Side-chain substitutions in a minibinder against a Nocardioides protein

Our target is an unannotated protein from Nocardioides sp., possibly a single domain of it.

Here is the target's sequence: MNQDGAPILLVAEDDPDLLELLVAALRMTGHEVLAARDGMQALALLRSRPIDLAVLDVLMPRMTGLEVVREVRSDRSIDQPVLLMLSALCSRSDVRAGLIAGADDYLAKPFDLGELIDRVDVLLTERAVSVPSI

And here is the starting minibinder: SRRRRRRRRRMEEMEEDIRELKKIQVRIYARKYGPLSEEEEEELYEEILAELRFLFEEYFERHGR

Structure prediction before any mutation:
């Protein structure tokens, strides 16, 4: 979260038009949104910023979205974010492999912006509720 | 009133943002499916615009914005 308590989002997507679209749409819903054009940039931001949720394309050059998930989940220095994967590869086995690697959810391409926005809202709500109050 | 002016300004900003999203979506569509006739392009623009208005008007209504 940033200083105002608003969630900080990351979008990692190598298609520049799709990246621009997703960043703009999520910013319209009131979030601070950071952009990465490949998995290496995404991982660097995840290590240096307090990101609450990352939208990661599975297929990216240099470092795939699944490789990013594995690096994030194994790095104890990272405040663990929600990881939502975007994938054209949405067979049950591909989705299962991503969830085993540590992703929280998947969204199939092609998707409507409404589907993305609703999924992000649900996941952020679940994150906030999952912190137990003792 | 000041309240009415703030609401109108918010609606104008939302419409501007929606038009920008429309441009991006049309650009993605044209890259995928190739050039469209002027009539096809206008029809696509209006459909996308209507969908985006519905999406964000409903979203902001749900979230009290």
């Amino acid at each position: 979260m940033n200083q105002d308590g608003a969630p900080i989002l990351l979008v990692a997507e190598d298609d520049p038009d799709l990246l621009e679209l997703l960043v703009a749409a999520l910013r319209m819903t009131g979030h601070e949104v950071l952009a990465a054009r490949d998995g290496m940039q995404a991982l660097a931001l995840l290590r240096s910023r307090p990101i609450d949720l990352a939208v990661l394309d599975v297929l990216m050059p240099r470092m795939t979205g699944l490789e990013v998930v594995r690096e994030v989940r194994s790095d104890r220095s990272i405040d663990q974010p929600v990881l939502l994967m975007l994938s054209a590869l949405c067979s049950r086995s591909d989705v299962r492999a991503g969830l085993i690697a540590g992703a929280d959810d998947y969204l199939a391409k092609p998707f409507d912006l409404g589907e993305l926005i609703d999924r992000v809202d649900v996941l952020l709500t679940e994150r906030a509720v999952s912190v137990p109050s003792i | 009133s000041r309240r009415r002016r703030r609401r109108r300004r918010r609606m104008e900003e939302m419409e501007e943002d929606i038009r920008e999203l429309k441009k991006i979506q049309v650009r993605i569509y044209a890259r995928k499916y190739g050039p469209l006739s002027e009539e096809e392009e206008e029809e696509l623009y209006e459909e996308i615009l209507a969908e985006l208005r519905f999406l964000f008007e409903e979203y902001f209504e749900r979230h009290g914005r």

Every structure and binding effect here is computed rather than measured, and any of them may be mistaken.

We begin with Ile24Val, Leu55Gln and Phe60Leu, which, placed in the starting binder, shift predicted binding unfavorably. Before the change, binder Ile24 rests on target Glu20 and Leu21, binder Leu55 covers target Leu113 and Gly114, and binder Phe60 grazes target Met28. The variant has no reliable pose, so a loss of hydrophobic packing is only an inference. The starting design remains our best so far, the incumbent.

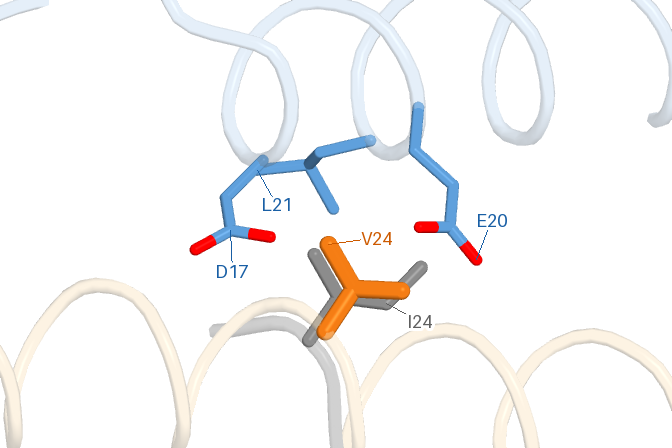
Binder Ile24Val beside target Asp17, Glu20 and Leu21, with the old side chain gray, the new one orange and the target's residues blue. Throughout, dashed lines are the polar contacts of just the one model drawn; only those that persist from model to model count as bonds in the text.

Taken as a set, Arg31Glu, Leu52Ala and Arg62Gln appear to strongly disfavor binding in the model. Binder Arg31 forms salt bridges with target Asp15 and Asp17, binder Arg62 pairs with target Asp118, and binder Leu52 just reaches target Leu113. The new contacts are uncertain, but removing these positive charges and putting a carboxylate near the aspartates plausibly turns attraction into repulsion.

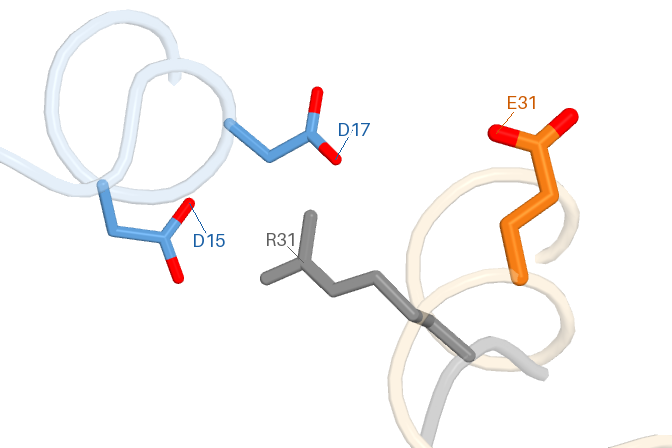
Binder Arg31Glu, laid onto the earlier design's pose, with target Asp15 and Asp17.

Per the model, combining Met14Ile, Leu21Lys and Tyr59Phe probably impairs recognition of the target. In the incumbent, Met14 brushes target Met28, binder Leu21 lies across target Ala24, Ala25 and Met28, and binder Tyr59 leans on target Thr29 and Ile117. The variant cannot be placed with confidence. A charged lysine on that nonpolar patch is a reasonable suspect, though its effect is not isolated.

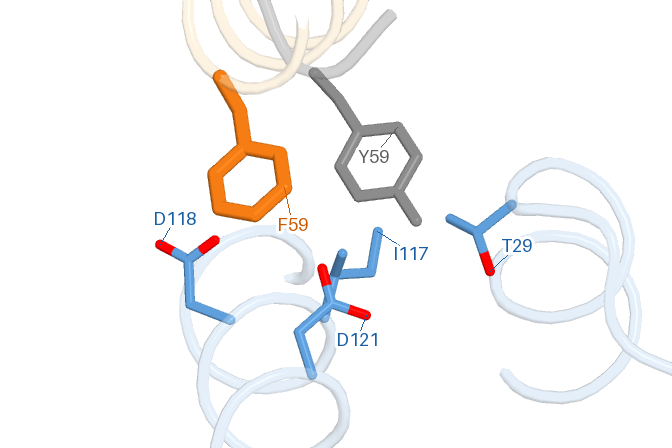
Binder Tyr59Phe, superimposed on the earlier pose, with target Thr29, Ile117, Asp118 and Asp121.

The design with Asp17Gln, Ile24Val, Arg31Ser and Phe60Lys is predicted to engage the target much less strongly than the incumbent. Binder Asp17 and, marginally, Phe60 originally touch target Met28. With no dependable new pose, we can only reason from chemistry: serine cannot replace the salt bridges of binder Arg31, and valine offers target Glu20 and Leu21 less surface.

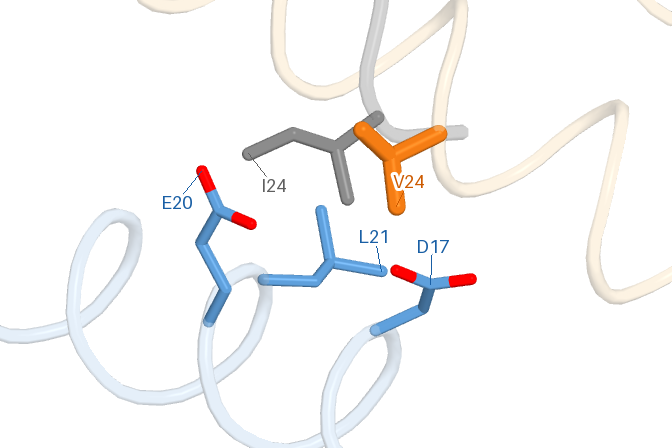
Binder Ile24Val near target Asp17, Glu20 and Leu21.

As a variant of the incumbent, the design with Leu21Ile, Ile28Asn and Tyr59Asn is computed to be a far weaker binder. Binder Ile28 ordinarily sits against target Asp17 and Leu21, and binder Tyr59 against target Thr29 and Ile117. Small, polar asparagines would probably cover these surfaces poorly, and isoleucine's branching may alter the fit at binder position 21, but the new arrangement is unresolved.

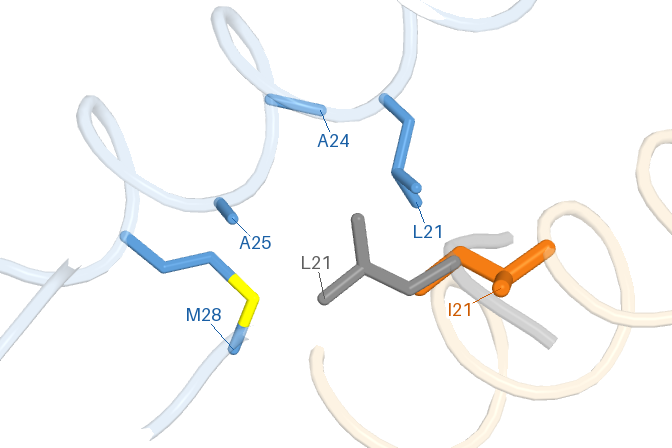
Binder Leu21Ile, overlaid on the earlier pose, with target Leu21, Ala24, Ala25 and Met28.

Next we evaluate Arg2Tyr, Glu20His, Ile24Leu and Arg31Lys, which together help predicted binding. In the binder's first helix, Glu20 sits close to the like charge of target Glu20, whereas histidine forms a hydrogen bond with it. Relief of that repulsion is an appealing explanation, though the substitutions come as a group. Binder Leu24 still meets target Glu20 and Leu21, binder Lys31 keeps the bridges to target Asp15 and Asp17, and binder position 2 makes no lasting contact either way. Binder Arg27 loses its bridge to target Glu20. All four substitutions carry forward in the new incumbent.

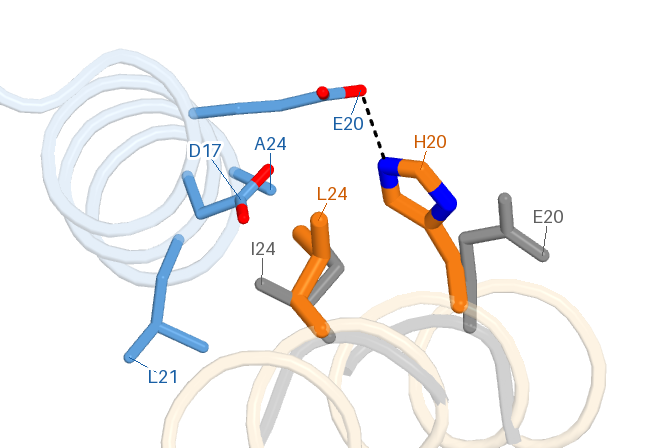
Binder Ile24Leu and Glu20His with target Asp17, Glu20, Leu21 and Ala24.

Placed in this incumbent, Asp17Met, Leu21Phe, Gln25Trp and Phe56Tyr shift predicted binding very unfavorably. These binder positions collectively cover target Leu21, Ala24, Ala25 and Met28, with binder Phe56 also reaching target Ile117. No trustworthy pose emerges. Larger rings may crowd this closely fitted center, and tyrosine may bury a hydroxyl without a partner.

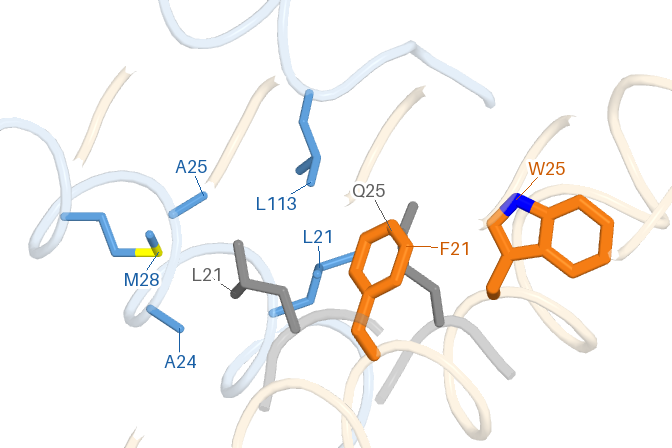
Binder Leu21Phe and Gln25Trp with target Leu21, Ala24, Ala25, Met28 and Leu113.

Taken together, Ile28Leu, Glu51Arg and Leu55Gln appear to disfavor modelled binding. In the incumbent, Ile28 contacts target Asp17, Leu18 and Leu21. On the binder's second helix, Glu51 has no regular partner, while Leu55 covers target Leu113 and Gly114. A polar amide may suit that spot poorly, although the variant's placement is too uncertain to tell.

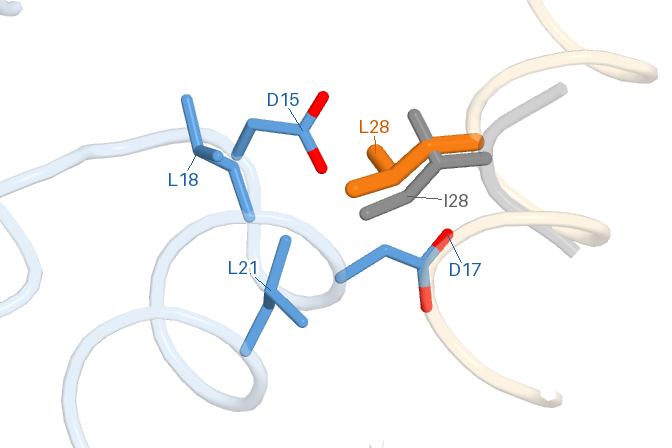
Binder Ile28Leu with target Asp15, Asp17, Leu18 and Leu21.

According to the model, Met11Leu, His20Arg and Leu55Ala probably impair recognition. Binder Met11 has no stable contact to lose, but the other substitutions replace the histidine bonded to target Glu20 and shorten the leucine over target Leu113 and Gly114. We again lack a reliable pose; alanine may simply be too small to fill that space.

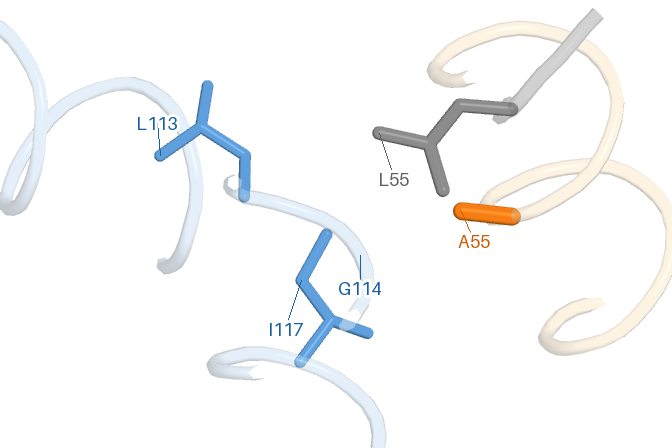
Binder Leu55Ala with target Leu113, Gly114 and Ile117.

The Leu21Met, Lys22Ala and Tyr59Trp variant is predicted to engage the target far more strongly than the incumbent. Binder Met21 touches target Leu21, Ala24, Ala25 and Met28, just as leucine does. Binder Trp59, like the incumbent's tyrosine, rests on target Thr29 and Ile117 and hydrogen-bonds to target Asp121. Binder position 22 stays without a steady partner. What is new is that binder Met14 and Ile18 now settle against target Met28. Flexible methionine and the broader indole may permit a closer fit, and alanine may support the helix, but we cannot divide the credit. This design becomes the incumbent, with all three substitutions.

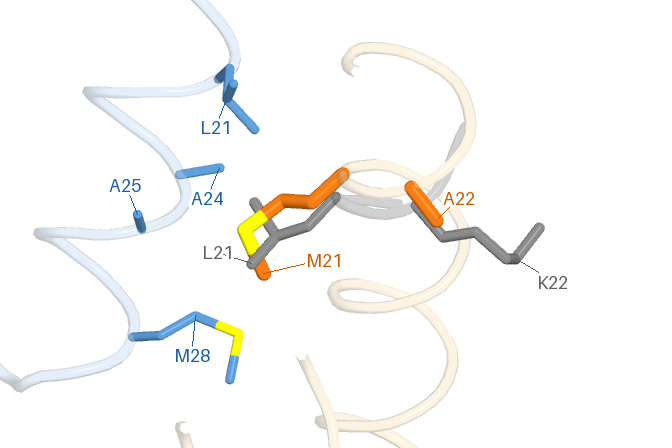
Binder Leu21Met and Lys22Ala with target Leu21, Ala24, Ala25 and Met28.

As a variant of that incumbent, the design with Met11Leu, Asp17Glu, His20Arg and Ile28Leu is expected to bind about equally well. Binder Arg20 lies against target Glu20 and replaces the hydrogen bond with a salt bridge. Binder Leu28 keeps target Asp17 and Leu18 but loses target Leu21. Binder Glu17 still touches target Met28, and binder position 11 remains unengaged. Gains and losses may cancel, or all may be small. The incumbent stays.

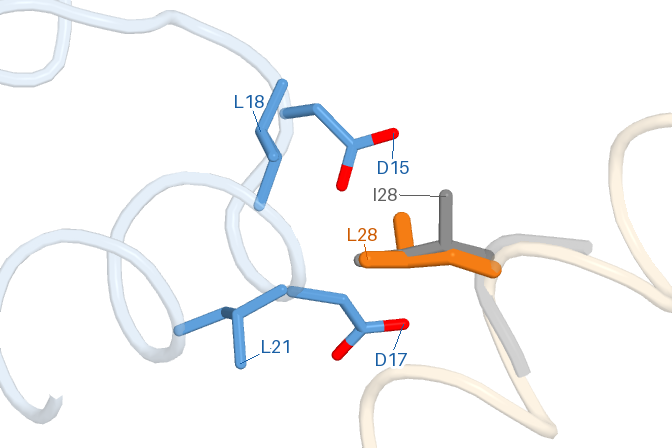
Binder Ile28Leu beside target Asp15, Asp17, Leu18 and Leu21.

Now we evaluate Asp17Glu, Ile18Met, Arg27Glu and Trp59His, which hurt predicted binding greatly. Binder Arg27's salt bridge with target Asp17 gives way to neighboring negative charges. Binder His59 retains target Thr29 but loses target Ile117 and the hydrogen bond to target Asp121. At target Met28, binder Glu17 holds on, binder Met18 only skims it, and binder Met21 loses contact. Binder Phe56 also trades target Ala25 for Thr29. Repulsion and a loosened hydrophobic center probably both contribute.

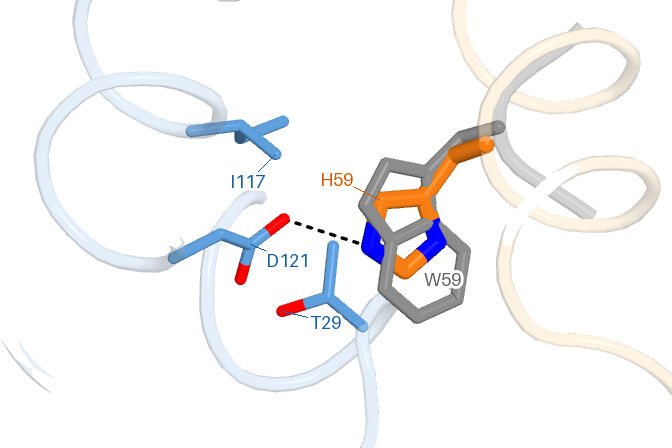
Binder Trp59His with target Thr29, Ile117 and Asp121.

Introduced into the incumbent, Met14Asn, Ile28Leu and Leu55Gln shift computed binding sharply for the worse. Binder Asn14 still meets target Met28, though with a polar group, and binder Leu28 again loses target Leu21. Binder Gln55 makes only glancing contact with target Asp112, Leu113 and Gly114, in place of leucine's packing. Since Ile28Leu also occurs in a neutral design, suspicion falls more on the two new amides.

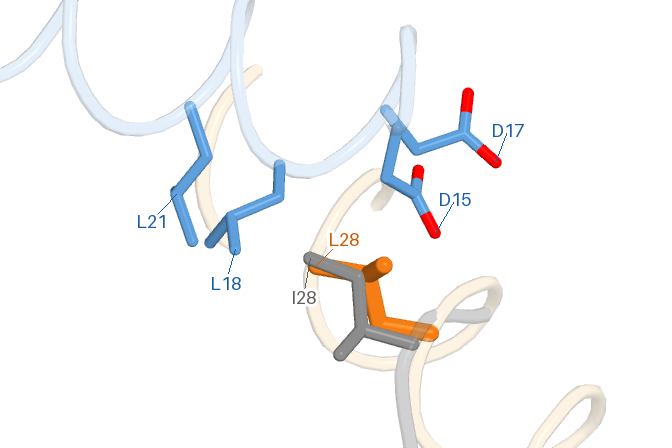
Binder Ile28Leu near target Asp15, Asp17, Leu18 and Leu21.

Taken as a group, Arg10Trp, Glu42Arg and Leu55Gln appear to heavily disfavor predicted binding. Binder Trp10 gains a contact with target Met28 that arginine lacks, and binder position 42 has no steady partner before or after. Binder Gln55 hydrogen-bonds to the backbone of target Gly114, but leucine's packing there and on target Leu113 is gone. The likely lesson is that these new contacts do not make up for the lost nonpolar fit.

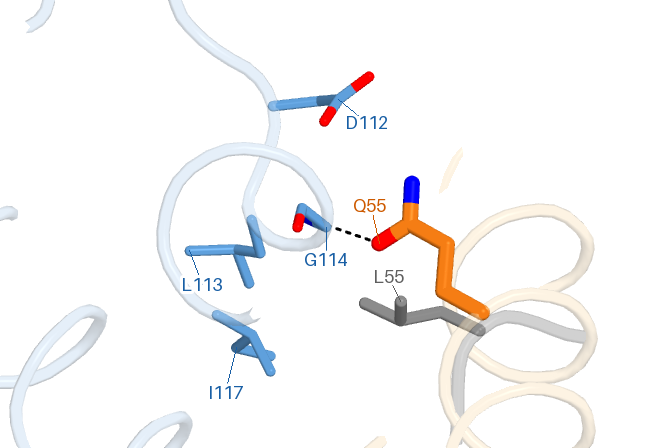
Binder Leu55Gln with target Asp112, Leu113, Gly114 and Ile117.

Per the model, Ile18Leu, Ile28Leu, Lys32Arg and Arg65Pro probably leave recognition about intact. Binder Leu18 maintains contact with target Met28, and binder Arg32 newly reaches target Pro110. Against that, binder Leu28 gives up target Leu21, and binder Asp17 slips off target Met28. The binder's terminal position 65 has no persistent contact in either design. It looks like an even trade, and the incumbent is kept.

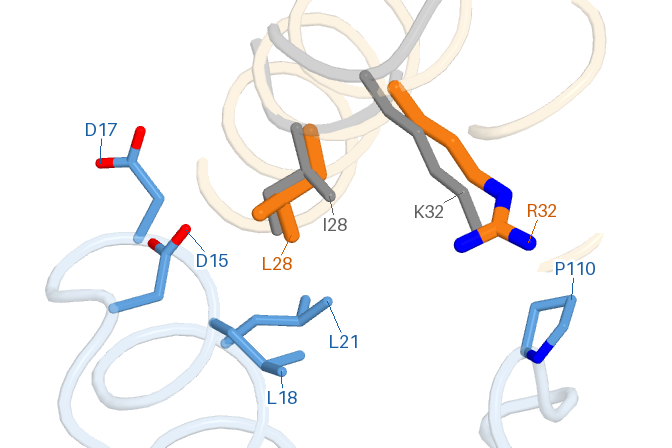
Binder Ile28Leu and Lys32Arg with target Asp15, Asp17, Leu18, Leu21 and Pro110.

The Ile18Val, Arg27Leu, Ile28Ala and Leu55His variant is predicted to engage the target much less strongly than the incumbent. Its pose is uncertain, but we know what is altered: the binder side chains facing target Met28 and Leu18 shrink, a salt bridge to target Asp17 becomes impossible, and a polar ring replaces the leucine over target Leu113. Any of these could contribute.

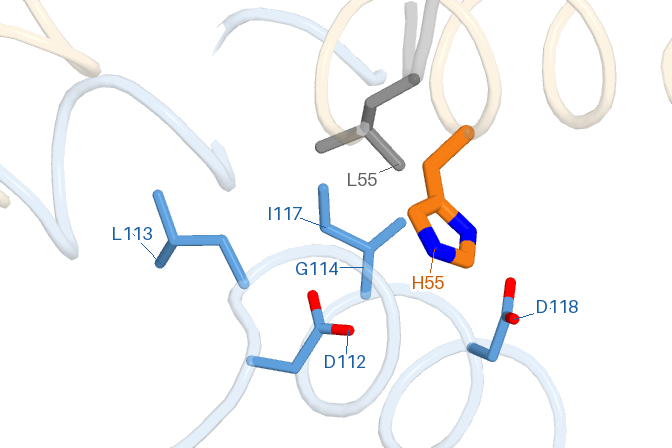
Binder Leu55His with target Asp112, Leu113, Gly114, Ile117 and Asp118.

The best design overall therefore carries Arg2Tyr, Glu20His, Leu21Met, Lys22Ala, Ile24Leu, Arg31Lys and Tyr59Trp. Its interface is modelled with confidence, and its predicted binding is far better than that of the starting design.

Here is its sequence: SYRRRRRRRRMEEMEEDIRHMAKLQVRIYAKKYGPLSEEEEEELYEEILAELRFLFEEWFERHGR

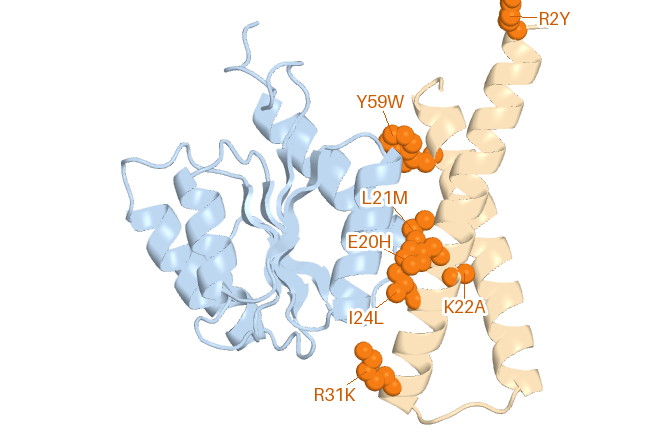
The whole final complex, with the target pale blue, the binder pale orange and the side chains that differ from the start as orange spheres.

So what does this target want from a binder? The predictions favor a well-fitted hydrophobic center. From the binder's first helix, Met14, Ile18 and Met21 gather around target Met28, while binder Leu24 and Ile28 cover target Leu21 and its neighbors. Leucine seems tolerated at binder positions 18 and 28. From the second helix, binder Leu55 covers target Leu113 and Gly114, binder Phe56 spans target Ala25, Met28 and Ile117, and binder Trp59 combines a large aromatic surface with a hydrogen bond to target Asp121.

Around that center, the predictions favor partners for the target's acids: positive side chains at binder positions 27 and 31 for the patch at target Asp15 and Asp17, arginine at binder position 62 for target Asp118, and histidine or possibly arginine at binder position 20 for target Glu20.

They disfavor acids facing those acids, small or polar replacements in the center, and extra aromatic bulk at binder positions 21 and 25. Every design that replaces binder Leu55 is predicted to bind less well. Because the substitutions always come in groups, each of these preferences remains an inference.